The target is a PadR N-terminal domain-containing transcription regulator from Lachnospiraceae.

Target sequence: MKKAVIEMLILKLLSESDMYGYQITQEFKKRSNQQFTVLEGSMYPILYRLADMGCISFYEKKTGVRKTRVYYHIEKLGSERLEEMKEEFYHAVEVAGFLLESKEGECIGEPGAKLGGI

Starting nanobody, numbered sequentially along the chain: EVQLVESGGRLVRTGGSLRLSCAASGFTSGFFVVGWFRQAPGKEREVVAAILAAVGVPWHADFVKGRFTISRDNAKNTVYLQMNSLKPEDTAVYYCAARDAATIDRRYDYWGQGTQVTVSS

Every structure, gain and loss described here is a computational estimate, not a measurement.

Problem: In the starting design, our first baseline, binder Tyr108 rests against target Glu60 and hydrogen-bonds to it. What follows from changing tyrosine 108 to proline?

Solution: Computed binding goes down sharply, and no reliable complex is predicted. Proline lacks the hydroxyl and may also distort CDR3.

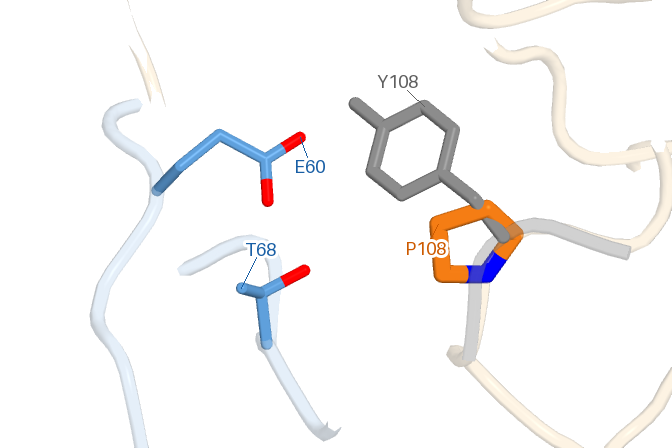
Tyrosine 108 to proline on the baseline pose near target Glu60 and Thr68, with the old side chain gray, the new orange and target residues blue. The close-ups each come from a single predicted structure, whose polar contacts are dashed; the text follows the consensus of the predictions, so the two can differ.

Problem: Binder Ala101 touches target Tyr44 and Tyr48, its backbone hydrogen-bonding to Tyr44, while binder Asp105 forms a salt bridge with target Arg69. What if we change alanine 101 to leucine and aspartate 105 to glycine?

Solution: The modelled interface deteriorates severely, leaving the binder's placement uncertain. Crowding by leucine or loss of the charge pair could be responsible.

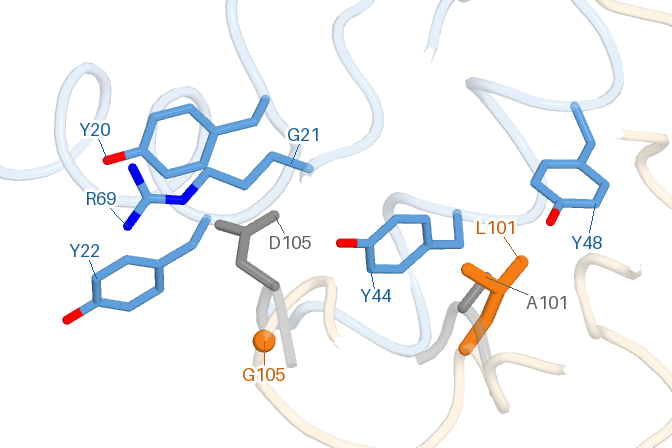
Alanine 101 to leucine and aspartate 105 to glycine, overlaid near target Tyr44, Tyr48 and Arg69.

Problem: In CDR2, Leu52 touches target Tyr48 and Phe58, and Val55 meets target Tyr48 and Asp52. How does leucine 52 to valine fare with valine 55 to glutamate?

Solution: Computed binding goes far down, with no dependable pose. Valine may fall short of the aromatic rings, and glutamate may repel target Asp52.

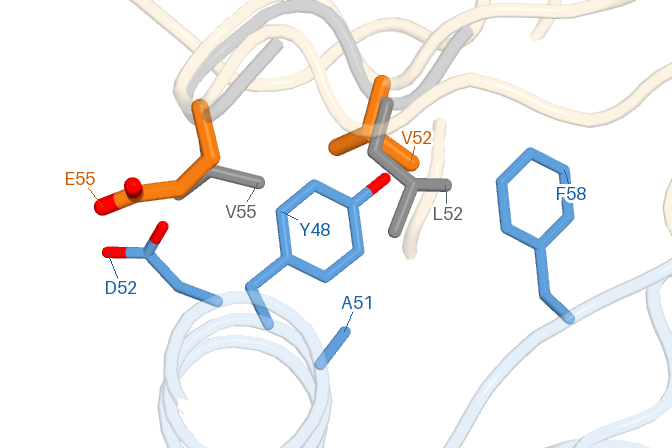
Leucine 52 to valine and valine 55 to glutamate, overlaid near target Tyr48, Asp52 and Phe58.

Problem: Binder Val55 lies against that same target helix, while Ala102 in CDR3 grazes target Glu40 and Tyr44. What about valine 55 to aspartate with alanine 102 to aspartate?

Solution: The modelled interface deteriorates greatly, and its geometry is unresolved. Each substitution puts an acid near a target acid, so either could cause repulsion.

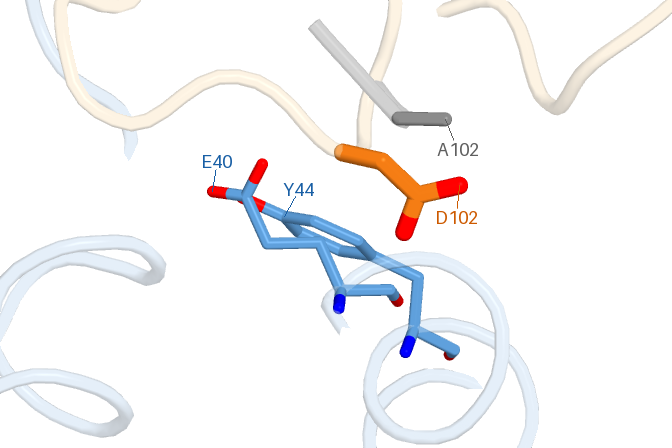
Alanine 102 to aspartate, overlaid near target Glu40 and Tyr44.

Problem: Given how lightly binder Ala102 touches target Glu40 and Tyr44, what does alanine 102 to valine do alone?

Solution: Computed binding goes down steeply, and the candidate cannot be placed reliably. The loop may need a very small residue here.

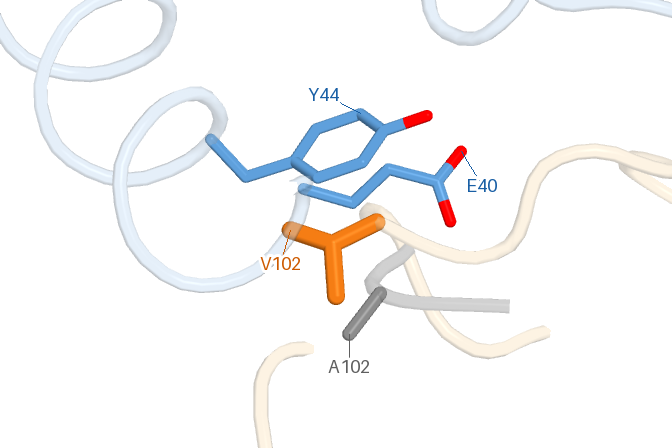
Alanine 102 to valine, overlaid near target Glu40 and Tyr44.

Problem: Binder Leu52 contacts target Tyr48 and Phe58, and binder Ile104 contacts target Tyr22 and Glu40. What comes of leucine 52 to phenylalanine with isoleucine 104 to aspartate?

Solution: The modelled interface deteriorates badly, yielding no trustworthy contacts. The ring may be too bulky, or aspartate may repel target Glu40.

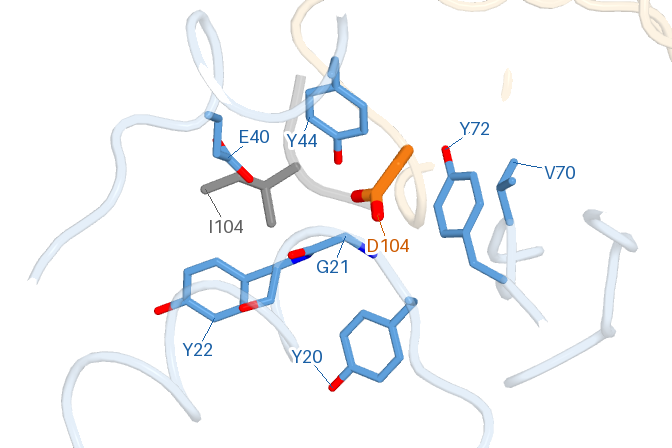
Isoleucine 104 to aspartate, overlaid near target Tyr22, Glu40 and Tyr44.

Problem: What happens with only leucine 52 to valine, where the binder meets target Tyr48 and Phe58?

Solution: Computed binding goes down heavily, with no convincing pose. This substitution is damaging even without the earlier glutamate, probably because leucine's reach and shape matter.

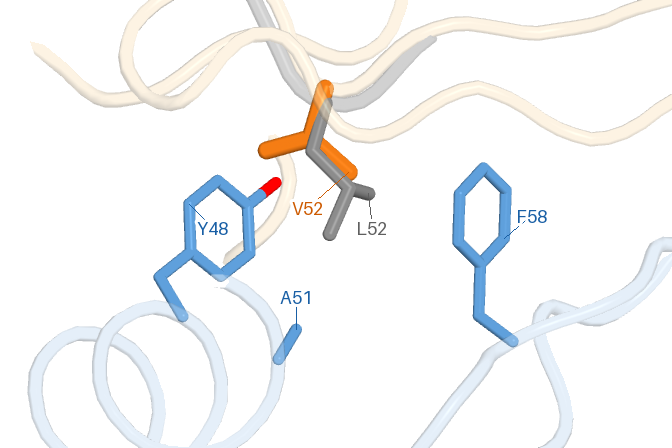
Leucine 52 to valine, overlaid near target Tyr48, Ala51 and Phe58.

Problem: Ala50 in CDR2 sits against Phe58 and Glu60 on a target strand. How does alanine 50 to tryptophan fare?

Solution: The modelled interface deteriorates drastically, and no clear arrangement emerges. A space that suits a methyl group probably cannot hold an indole.

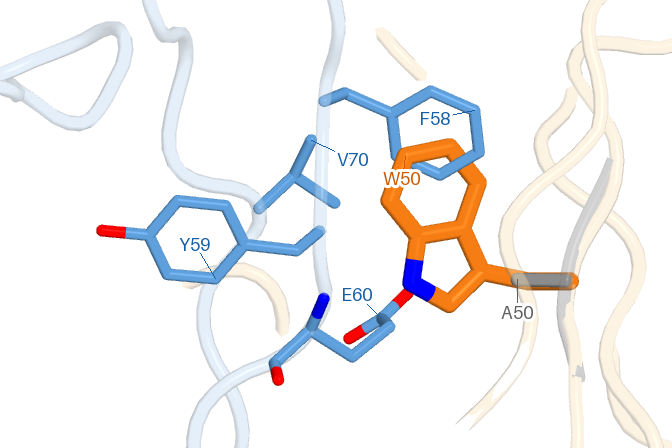
Alanine 50 to tryptophan, overlaid near target Phe58, Glu60 and Val70.

Problem: Binder Asp105 pairs with target Arg69. What is the effect of aspartate 105 to tyrosine?

Solution: Computed binding goes far down, leaving the docking uncertain. Tyrosine, like glycine earlier, removes the carboxylate, suggesting that a short acid is useful here.

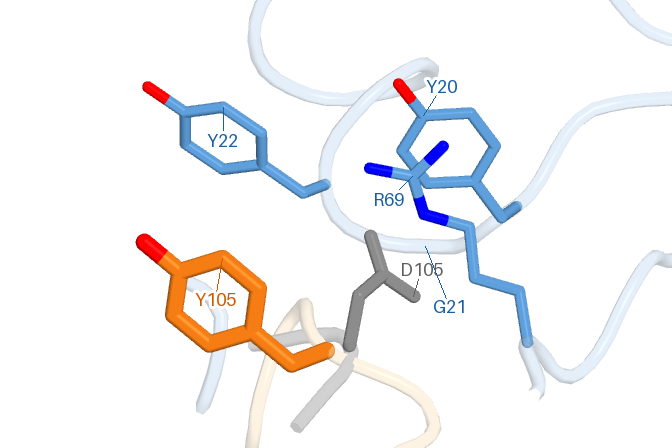
Aspartate 105 to tyrosine, overlaid near target Tyr22 and Arg69.

Problem: The binder's Pro58 only brushes the target's Phe58. What does proline 58 to threonine do?

Solution: The modelled interface deteriorates sharply, without a credible pose. So slight a contact does not explain this, though proline may hold CDR2 in shape.

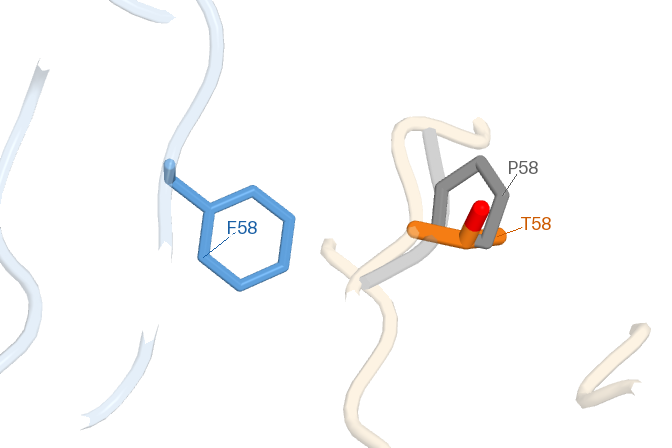
Proline 58 to threonine, overlaid near target Phe58.

Problem: Binder Ile51 also has little contact with target Phe58. What about isoleucine 51 to aspartate?

Solution: Computed binding goes down greatly, and the complex is poorly defined. This position usually faces a nanobody's core, where a charge could disrupt packing.

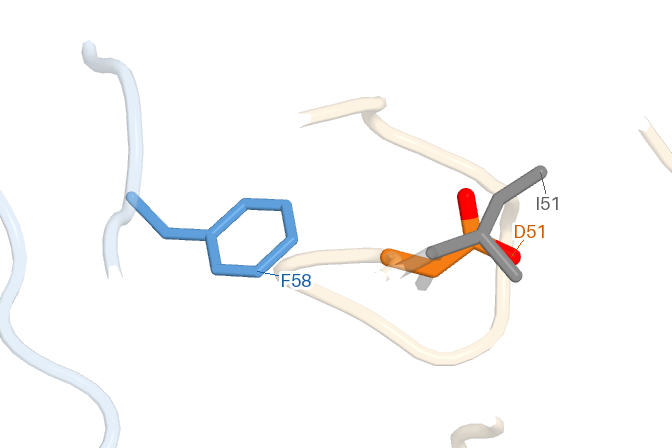
Isoleucine 51 to aspartate, overlaid near target Phe58.

Problem: The baseline is still the starting design, whose Phe32 in CDR1 grazes target Tyr48 and whose Arg107 lies against target Arg66 and Lys67. What follows from phenylalanine 32 to tyrosine with arginine 107 to aspartate?

Solution: The modelled interface improves, and both substitutions enter the baseline. Binder Asp107 makes a salt bridge and a backbone-to-backbone hydrogen bond with target Arg66. Binder Tyr32 still only grazes target Tyr48, to which the backbone of binder Phe31 gains a hydrogen bond. Turning repulsion into attraction is a plausible reason, although neither substitution is tested alone.

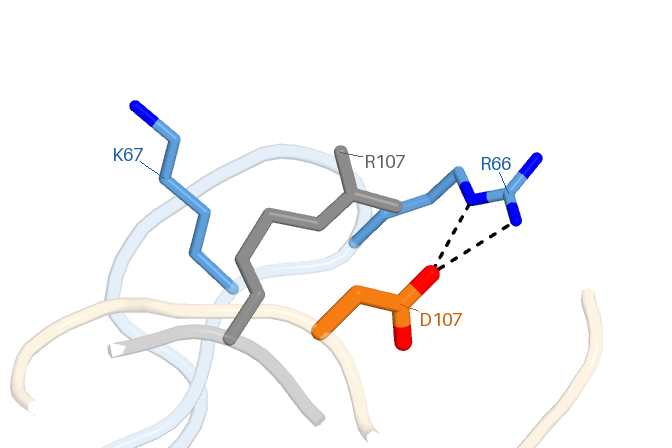
Arginine 107 to aspartate, beside target Arg66 and Lys67.

Problem: Binder Val55 touches target Tyr48 and Asp52, and binder Tyr108 hydrogen-bonds to target Glu60. How does valine 55 to threonine fare with tyrosine 108 to tryptophan?

Solution: Computed binding goes down steeply, with no reliable placement. Threonine may weaken a nonpolar contact, or tryptophan may fail to replace tyrosine's hydrogen bond.

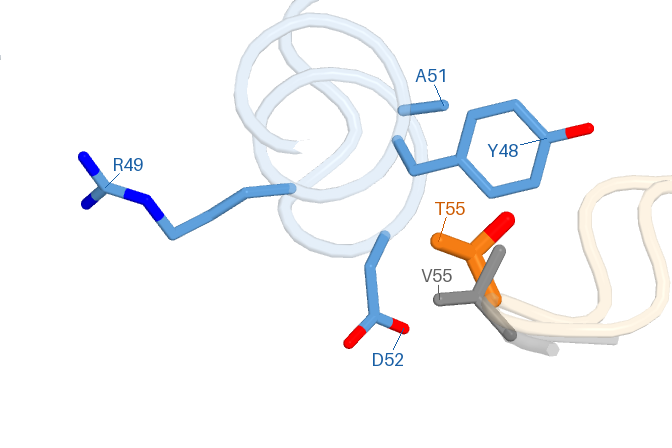
Valine 55 to threonine, overlaid near target Tyr48 and Asp52.

Problem: Binder Ala54 touches target Tyr48, while binder Arg99 forms a salt bridge with target Glu60 and a hydrogen bond with target Thr68. What if we change alanine 54 to isoleucine and arginine 99 to phenylalanine?

Solution: The modelled interface deteriorates severely, and its contacts become uncertain. Phenylalanine cannot make arginine's polar interactions, but crowding by isoleucine could also contribute.

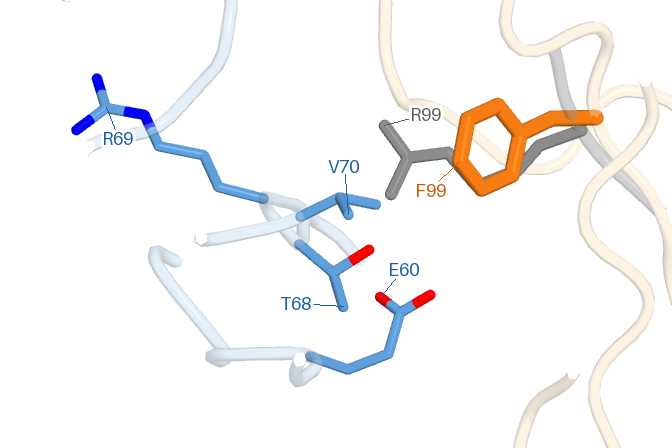
Arginine 99 to phenylalanine, overlaid near target Glu60 and Thr68.

Problem: Arg106 in CDR3 skims target Arg66, Lys67 and Thr68. What does arginine 106 to glycine do?

Solution: Computed binding goes up greatly, making this candidate the baseline. Gly106 has no lasting target contact, but the binder shifts. Its Tyr32 now lies against target Tyr44, Tyr48 and Val70, while its Phe31 loses contact with target Tyr44 and Pro45 and the hydrogen bond to Tyr48. Removing a positive charge near a basic patch, or freeing the backbone, may permit a better fit.

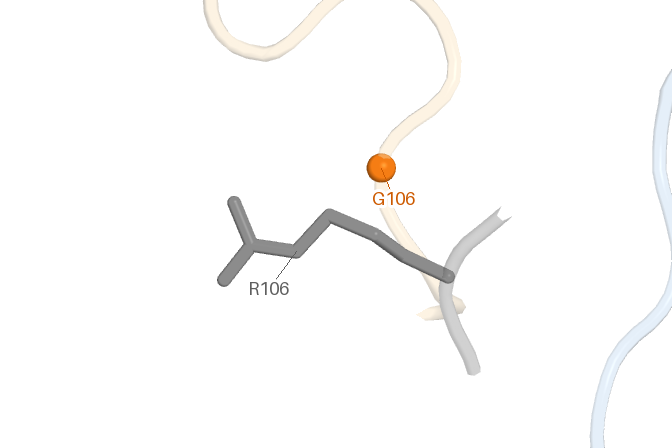
Arginine 106 to glycine, with the previous binder laid onto the new pose and no target residue close enough to draw.

Problem: Binder Val55 still meets target Tyr48 and Asp52. What comes of valine 55 to histidine?

Solution: The modelled interface deteriorates greatly, with no dependable pose. The ring may be too large or too polar for this spot on the helix.

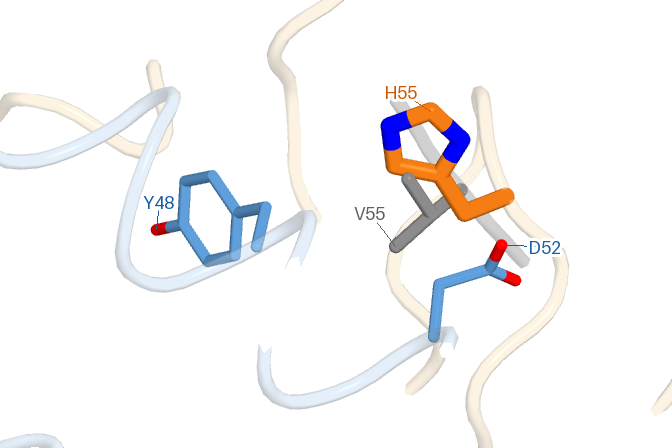
Valine 55 to histidine, near target Tyr48 and Asp52.

Problem: At that same contact with target Tyr48 and Asp52, how does valine 55 to asparagine fare?

Solution: Computed binding goes down, so valine stays. Binder Asn55 hydrogen-bonds to the backbone of target Tyr48, which apparently does not repay the lost packing.

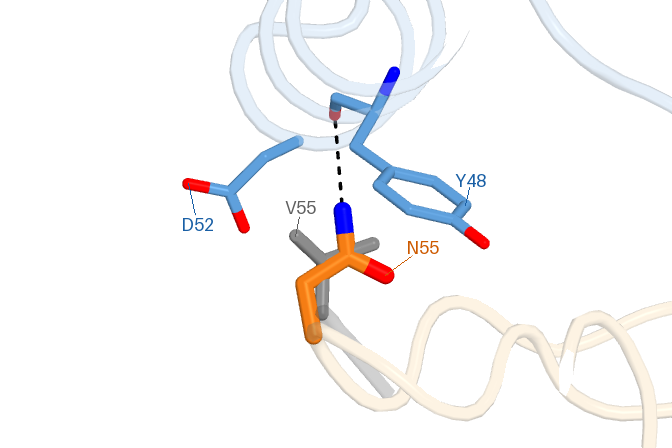
Valine 55 to asparagine, near target Tyr48 and Asp52.

Problem: Binder Ile104 now rests against target Glu40 and Tyr44. What is the effect of isoleucine 104 to histidine?

Solution: The modelled interface improves, and the substitution is kept. Binder His104 retains contact with target Tyr44 and hydrogen-bonds to target Tyr48. Binder Arg45 no longer sits near the like-charged target Arg66, and binder Asp105 loses contact with target Gly21. A ring that can both pack and hydrogen-bond probably suits these tyrosines.

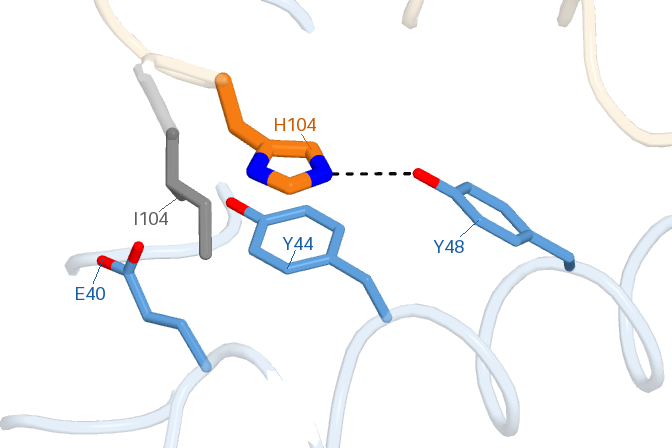
Isoleucine 104 to histidine, near target Glu40, Tyr44 and Tyr48.

The best candidate carries Tyr32, His104, Gly106 and Asp107, and its computed binding is far above that of the start, with a confidently predicted interface.

Final sequence: EVQLVESGGRLVRTGGSLRLSCAASGFTSGFYVVGWFRQAPGKEREVVAAILAAVGVPWHADFVKGRFTISRDNAKNTVYLQMNSLKPEDTAVYYCAARDAATHDGDYDYWGQGTQVTVSS

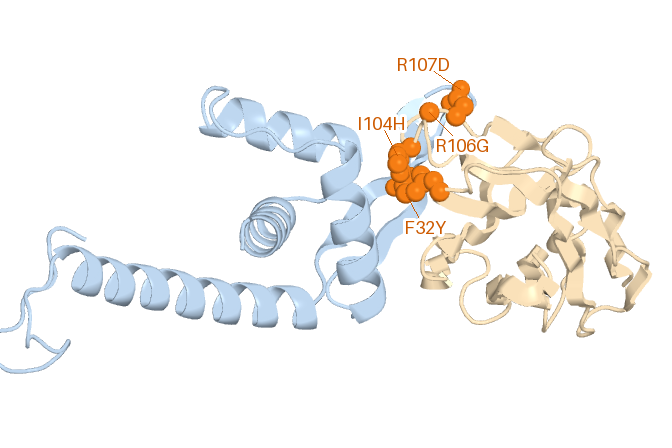
The final complex, with the target pale blue, the binder pale orange and side chains that differ from the start as orange spheres.

What, then, does this target want? Around its helical Tyr44 and Tyr48, the predictions favor rings that can also hydrogen-bond: binder His104, and binder Tyr32, which bonds to target Tyr72. From target Tyr48 across to the Phe58 strand, they favor closely fitted nonpolar side chains at binder Ala50, Leu52, Ala54, Val55 and Val57, with binder Trp59 lying along the strand.

The predictions also favor matched polar partners: binder Arg99 and Tyr108 for target Glu60, and binder Glu44 for target Lys62. Binder Asp105 is best retained, though it ends up hydrogen-bonding to target Tyr44 and the Tyr22 backbone, close to the like-charged Glu40. Near target Arg66 and Lys67, the preferred binder has glycine and aspartate in place of arginines.

In the binder, the models argue against bulk at positions 50 and 102, a shorter residue at 52, and polar or charged residues at 55. They also warn against treating Ile51 and Pro58 as free to change just because they scarcely meet the target.